# Shaping a nanobody against an SRPBCC family protein

The target, an SRPBCC family protein from Nisaea: MATVDMSVKLAAPAADVWAVVGDFLNIHQWHPAVDRIEAIGAGGIRRVHSGNGGPVFDEVQLERDDEGRRMRYAIVGKPFPMENYSAWMSVEDSDGGSIVRWHSAFAPDEGAEEKAAGIVKFIYKSGFDALLERFGAG

The starting nanobody: EVQLVESGGGLVQPGGSLTLSCAASGSTSSIDYTAWYRQAPGKKRELVAGINSDGFTMYMDSVKGRFTISRDNAKNSVYLQMNSLRAEDTAVYYCAADIDTGEYTLYWGQGTLVTVSS

Structure prediction before any mutation:
């Protein structure tokens, strides 16, 4: 089982950041690797249409805590060389700004350990670029 | 430490092309992700494109189909091929890199000026 655990510090308060990243069905509005989504199962599943030649795949929201500004989700099916991907995203106040944390656990396919981790890190870093542009560095 | 140096900027006519380079030096083995940003006069710095060590790429809508980001691992360099340039592409272009420490923090180059004018 592999993990990726990343964070970014932003100048905006956590409530402002959570209003953007905490909206499960709106990831395409902030994440540049996502072209669009389709809401499925009364909005508990988002069908992600990746940009830049990436896959179409579904993600299911497993947990949502608006007071704690935390959510958990998982990938459905197998769009990447890994199994059992699940992730947490959270936003917390930090000294007038905020910290976004993005943590995942997954089982890379045999021989694809670096590629699987590379895909996950790319998704997180490109998302963090857009958040830094929108909210400013903290 | 990582240092980034952009080059390849200049004056070009609308519809023209330029290739920008971002050369990294220092502790370059720690770089995983590099992005290009630009800042036009009187505007905030905006994201343009990104690439990681595995060659995955991302483009903002304003440049999709016109710009291509690429890398040459042997030269520790990232490139931005800019085609079909428009006046609106006039800006100082910066490269920025993340060293893979868990906290996403960007190291910036000094920038290279691109002017698109007839």
């Amino acid at each position: 089982m592999a993990t990726v655990d990343m964070s970014v510090k932003l100048a905006a308060p956590a409530a402002d950041v959570w209003a953007v990243v905490g909206d499960f069905l709106n990831i395409h509005q902030w994440h540049p690797a996502v072209d669009r989504i389709e809401a499925i199962g009364a909005g508990g599943i988002r069908r992600v249409h990746s940009g830049n030649g990436g896959p179409v795949f579904d993600e299911v929201q497993l947990e949502r805590d608006d007071e704690g500004r935390r959510m958990r989700y998982a990938i459905v099916g197998k769009p990447f060389p890994m199994e059992n991907y699940s992730a947490w995203m959270s936003v917390e106040d930090s000294d007038g700004g905020s910290i976004v944390r993005w943590h995942s656990a997954f089982a890379p396919d045999e021989g694809a350990e670096e590629k699987a981790a590379g895909i996950v890190k790319f998704i997180y870093k490109s998302g963090f670029d857009a958040l830094l542009e929108r909210f400013g560095a903290g | 430490e990582v240092q980034l140096v952009e080059s390849g900027g200049g004056l070009v006519q609308p519809g023209g092309s330029l290739t920008l380079s971002c050369a990294a030096s220092g502790s370059t083995s720690s770089i995983d992700y590099t992005a290009w940003y630009r800042q036009a006069p009187g505007k905030k710095r905006e994201l343009v494109a990104g690439i990681n060590s595995d060659g995955f790429t991302m483009y903002m809508d304003s440049v999709k189909g016109r710009f291509t980001i690429s890398r040459d691992n042997a030269k520790n360099s990232v490139y931005l091929q800019m085609n079909s340039l428009r006046a609106e592409d006039t800006a100082v272009y910066y490269c920025a890199a993340d060293i893979d420490t868990g906290e996403y923090t960007l190291y910036w180059g000094q920038g290279t000026l691109v002017t698109v004018s007839s």

The site centres on a helical stretch of the target that presents Phe122, Lys121, Lys125 and Asp129. The binder's CDR2 covers Phe122, its CDR3 meets both lysines and a neighbouring strand around Ser7, and tyrosines from CDR1 and the framework hydrogen-bond to Asp129. Numbering is sequential along each chain and follows no antibody scheme.

All structures and binding effects here are computed rather than measured. Each mutant is built on and compared with the reference, the best design so far.

## CDR3 and the CDR2 asparagine

Applied to the starting design, p.Tyr104Asn is predicted to strongly disfavor binding. The binder's Tyr104 lies among target Met6, Val8, Lys125, Phe128 and Leu132, and hydrogen-bonds to Asp129 and, through its backbone, to Ser7. The mutant cannot be placed reliably, but asparagine is probably too small and polar for this largely hydrophobic pocket.

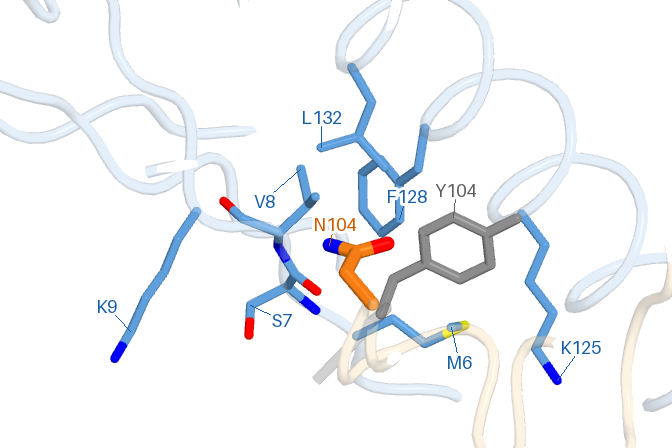
The p.Tyr104Asn mutant laid onto the reference pose, with the old side chain gray, the new one orange, and target Met6, Ser7, Val8, Lys9, Lys125, Phe128 and Leu132 blue. These views use one predicted model apiece and draw its polar contacts as dashes; the description keeps to bonds found in a majority of the models.

For p.Asn52Thr, the prediction is a large setback. The binder's Asn52, in CDR2, rests against target Phe122 and hydrogen-bonds to the backbone of Gly118. Threonine keeps the Phe122 contact but loses the bond, perhaps for lack of reach. The salt bridge from binder Asp100 to target Lys125 also disappears.

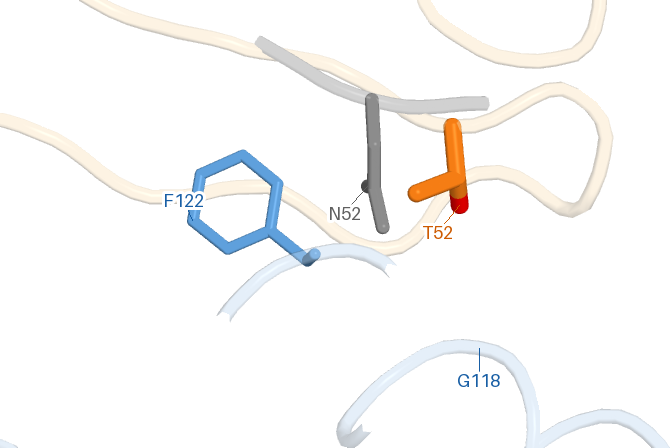
The p.Asn52Thr edit beside target Gly118 and Phe122.

Here p.Tyr104Glu sharply lowers predicted binding. No dependable pose emerges, so the new contacts are unknown. Glutamate would remove the ring from the pocket and bring a negative charge near target Asp129, both plausible costs.

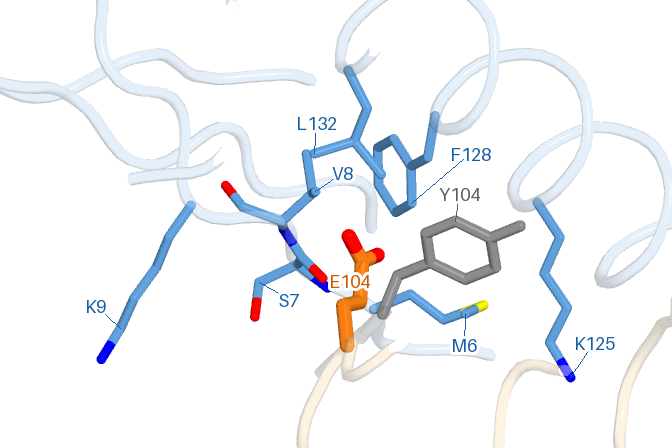
The p.Tyr104Glu mutant laid onto the reference pose, among target Met6, Val8, Lys125, Phe128 and Leu132.

The pair p.Asp100Glu + p.Glu103Pro gives a worse binder in the model. Glu100 keeps the salt bridges to target Lys121 and Lys125, and Pro103 still touches Lys9. However, binder Gly102 loses its backbone hydrogen bond to target Ser7, and Tyr104 leaves target Met6. Proline may distort the loop where it pairs with the strand, though neither edit is tested alone.

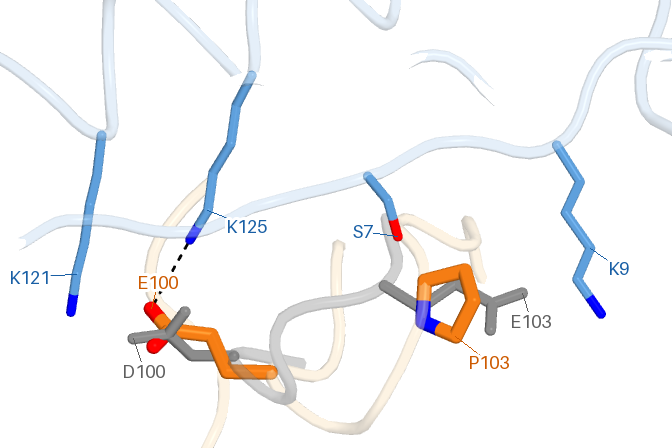
The p.Asp100Glu + p.Glu103Pro edits with target Ser7, Lys9, Lys121 and Lys125.

## CDR2 around target Phe122

With p.Met58Ile, the binder is expected to hold the target about as firmly. Methionine sits between target Pro32 and Phe122, and isoleucine, also hydrophobic, keeps both and adds Ala33. Binder Asn52 loses its bond to target Gly118, which may offset the added contact. The starting design remains the reference.

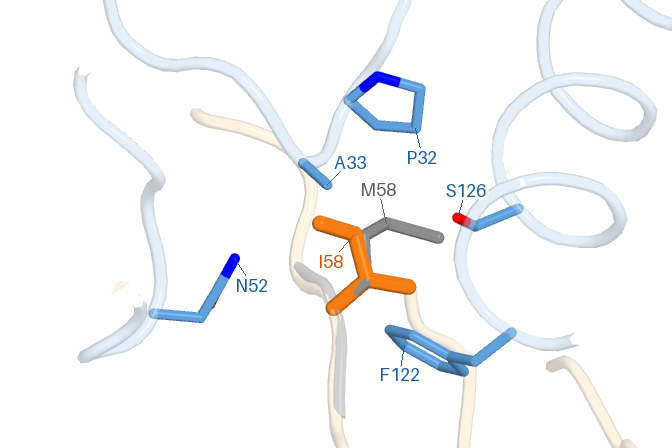
The p.Met58Ile edit near target Pro32, Ala33, Phe122 and Ser126.

As far as predicted binding goes, p.Met58Phe is beneficial. Phenylalanine retains target Pro32 and Phe122 and also reaches Ser126. A broad, rigid ring probably fits between a proline and another aromatic ring better than flexible methionine does. This mutant becomes the reference.

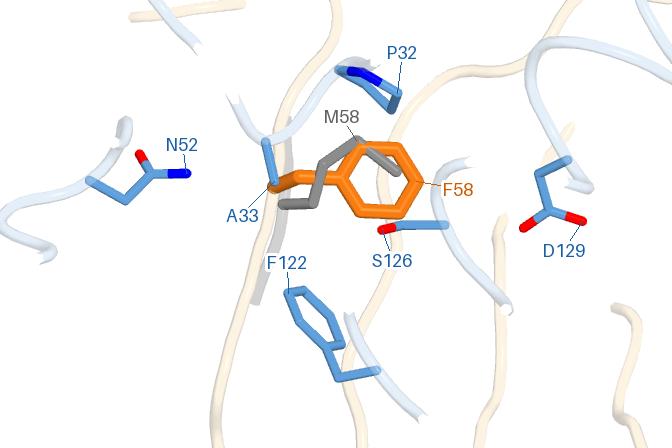
The p.Met58Phe edit near target Pro32, Phe122, Ser126 and Asp129.

Applied to that reference, p.Phe56Leu favors binding in the model. Both side chains lie against target Ile119 and Phe122, a nonpolar patch suited to either, so the contacts do not explain the gain. Leu56 is carried forward with Phe58.

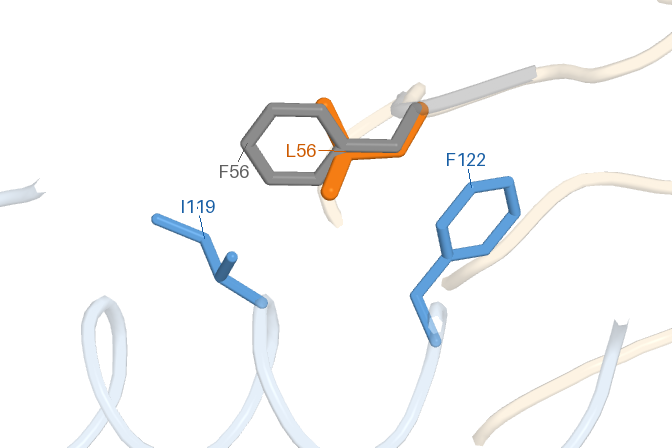
The p.Phe56Leu edit against target Ile119 and Phe122.

For p.Phe58Ser + p.Tyr59Val, the computed result is a large setback. Ser58 keeps target Phe122 but gives up Pro32 and Ser126, while Val59 only grazes the target's own Asn52, a loop residue on which tyrosine leans. Among other shifts, binder Thr57 loses its hydrogen bond to that asparagine, Met60 meets target Pro32, and Asp61 approaches the like-charged target Asp35. Shrinking both rings probably leaves this face poorly filled, but their shares cannot be separated.

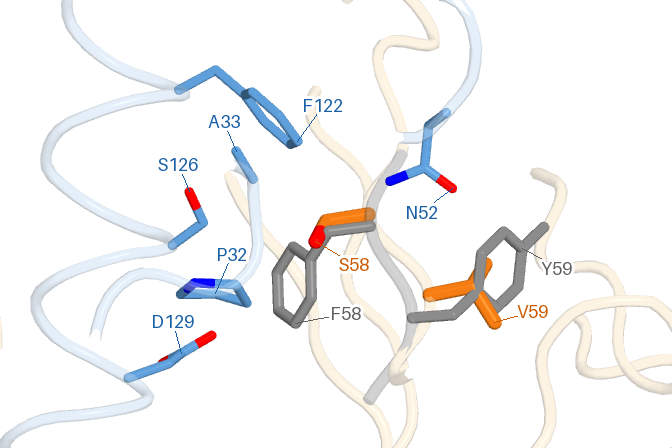
The p.Phe58Ser + p.Tyr59Val edits with target Pro32, Asn52, Phe122 and Ser126.

## Target Lys125 and the loops facing CDR2

Here p.Asp98Leu greatly lowers predicted binding. In the reference, Asp98 of CDR3 forms a salt bridge with target Lys125. The mutant has no trustworthy pose, but leucine cannot balance the lysine's charge, a likely reason for the loss.

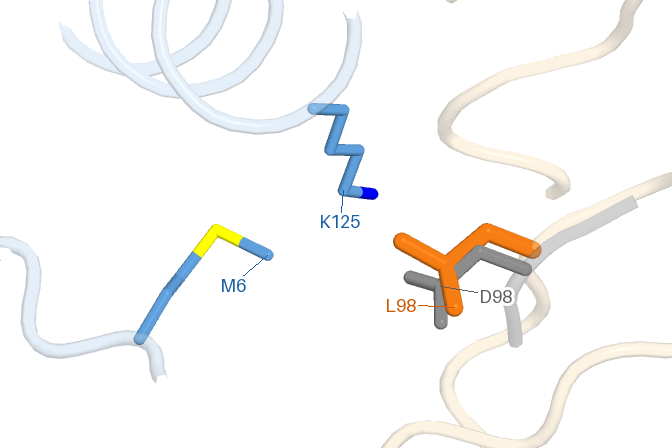
The p.Asp98Leu mutant laid onto the reference pose, beside target Met6 and Lys125.

The edit p.Thr57Asn brings essentially no change in modelled binding. The binder's threonine hydrogen-bonds to target Asn52, and asparagine does likewise while adding a bond from its backbone. Either small polar residue seems to serve, and the reference keeps Thr57.

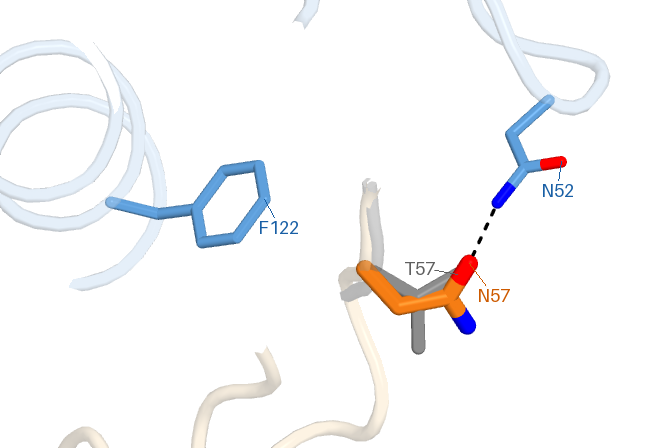
The p.Thr57Asn edit with target Asn52 and Phe122.

With p.Thr57Tyr + p.Asp98Tyr, the binder is predicted to hold the target far less firmly. Tyr57 lies against target Asn52 and now bonds to it through the backbone. Tyr98 touches target Met6 and Lys125 without a salt bridge, and binder Asp100 loses its own bridge to that lysine. Lost charge pairing would agree with the leucine result at 98, although Tyr57 may contribute.

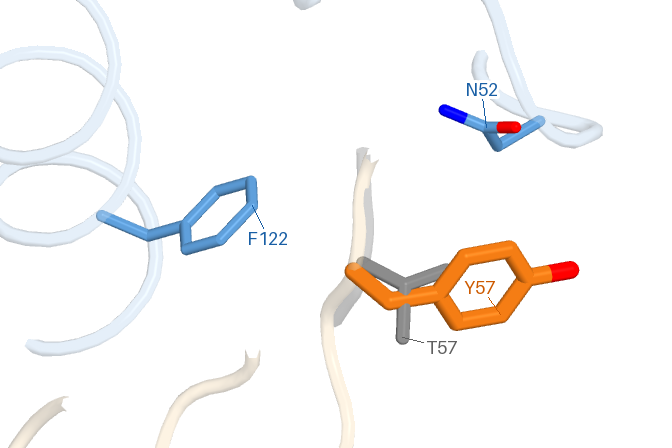
The p.Thr57Tyr edit with target Asn52 and Phe122.

As far as computed binding goes, p.Phe58Ile is detrimental. Isoleucine touches target Pro32, Phe122 and Ser126, as the ring does, and Ala33 too. Binder Asp98 settles against target Lys125, while Thr57 loses its bond to target Asn52. The ring's advantage may therefore lie in its shape, since reaching Ser126 is not enough.

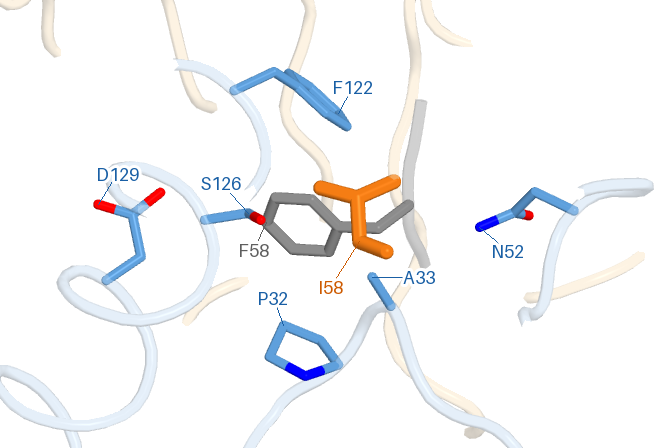
The p.Phe58Ile edit among target Pro32, Ala33, Asn52, Phe122 and Ser126.

Applied to the same reference, p.Phe58Ile + p.Gly102Ser is expected to disfavor binding. The changes seen with isoleucine alone recur. Ser102 preserves glycine's backbone bond to target Ser7, though binder Asp100 no longer nestles against target Lys121. Isoleucine could account for the decline, and serine offers no evident rescue.

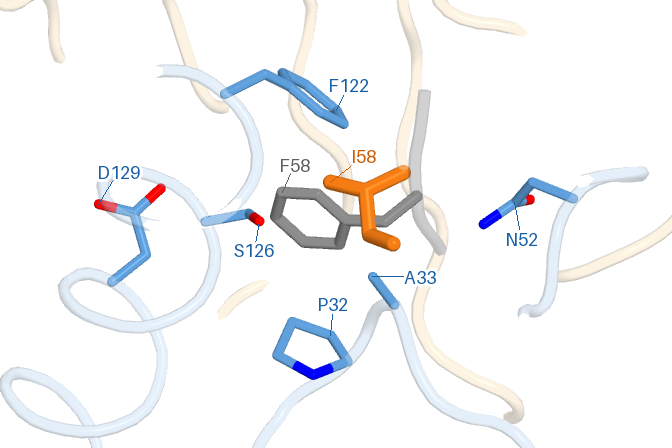
The p.Phe58Ile edit of this double mutant, near target Pro32, Ala33, Phe122 and Ser126.

## Along the helical face

For p.Asn52Met, the prediction is a large setback. Methionine keeps the contact with target Phe122 and adds Lys121, but other contacts vanish: binder Tyr33 with target Phe122, Thr57 with target Asn52, and Glu103 with target Lys9. Since branched threonine also fares poorly, this position seems to suit asparagine's particular size and polarity.

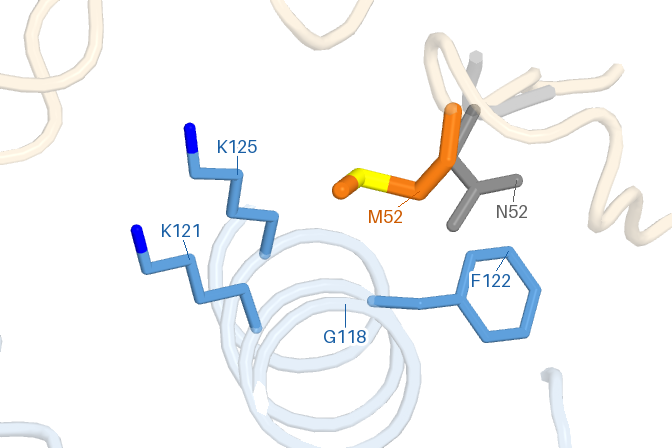
The p.Asn52Met edit with target Gly118, Lys121, Phe122 and Lys125.

Here p.Asp54Phe + p.Tyr104Phe raises predicted binding. Asp54 in CDR2 only skims target Lys115 and Gly118, whereas phenylalanine lies against both and Glu114, plausibly using the open helix surface that a glycine leaves. Phe104 gives up target Met6 and the hydrogen bond to Asp129, but keeps the rest of the pocket and the backbone bond to Ser7. Binder Tyr33 and Tyr37 gain contact with target Ser126 and Glu133, respectively. Neither edit can be credited alone, and both enter the reference.

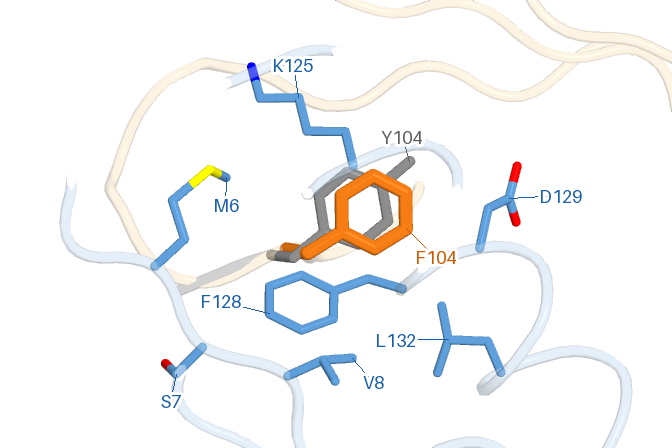
The p.Tyr104Phe edit among target Met6, Ser7, Val8, Lys125, Phe128, Asp129 and Leu132.

The edit p.Leu56Phe brings no appreciable change in predicted binding. The ring touches target Ile119 and Phe122 just as leucine does. Leucine's earlier advantage may thus depend on the surrounding residues, and it stays in place.

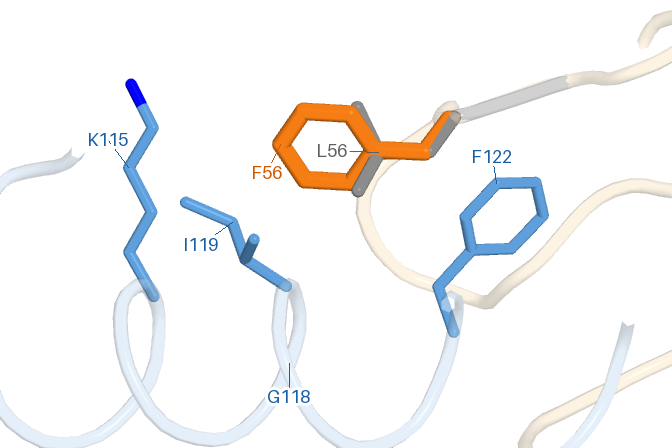
The p.Leu56Phe edit beside target Lys115, Gly118, Ile119 and Phe122.

## The whole interface

The best design of the series carries p.Asp54Phe + p.Phe56Leu + p.Met58Phe + p.Tyr104Phe and is predicted to bind far better than the start, with a confidently modelled interface.

Its sequence: EVQLVESGGGLVQPGGSLTLSCAASGSTSSIDYTAWYRQAPGKKRELVAGINSFGLTFYMDSVKGRFTISRDNAKNSVYLQMNSLRAEDTAVYYCAADIDTGEFTLYWGQGTLVTVSS

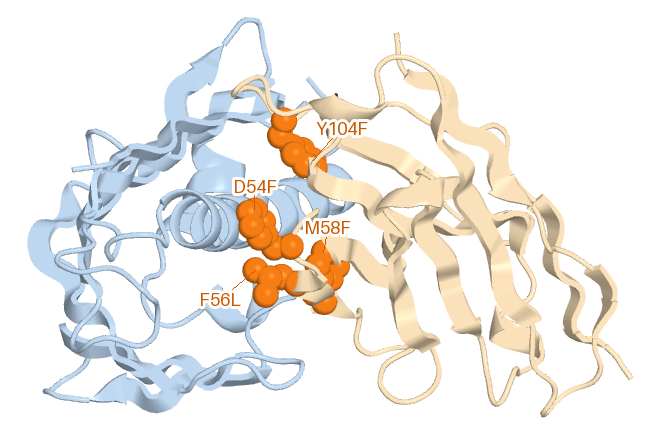
The whole complex, with the target pale blue, the binder pale orange, and side chains that differ from the start as orange spheres.

The predictions favor a binder that surrounds target Phe122 with hydrophobic side chains: phenylalanine at 58 in preference to methionine or isoleucine, and leucine at 56, where phenylalanine does as well in the final setting. Beside them, they favor asparagine at binder position 52 and accept threonine or asparagine at 57. Phenylalanine at 54 extends the contact along the helix, though it is supported only together with Phe104.

In CDR3, the predictions favor an aromatic ring at 104 for the pocket lined by target Val8, Phe128 and Leu132, aspartates at 98 and 100 facing the target's lysines, and a backbone that pairs with target Ser7. They argue against asparagine or glutamate at 104, leucine at 98, and threonine or methionine at 52. They also disfavor shrinking 58 and 59 together, placing tyrosines at both 57 and 98, and combining glutamate at 100 with proline at 103.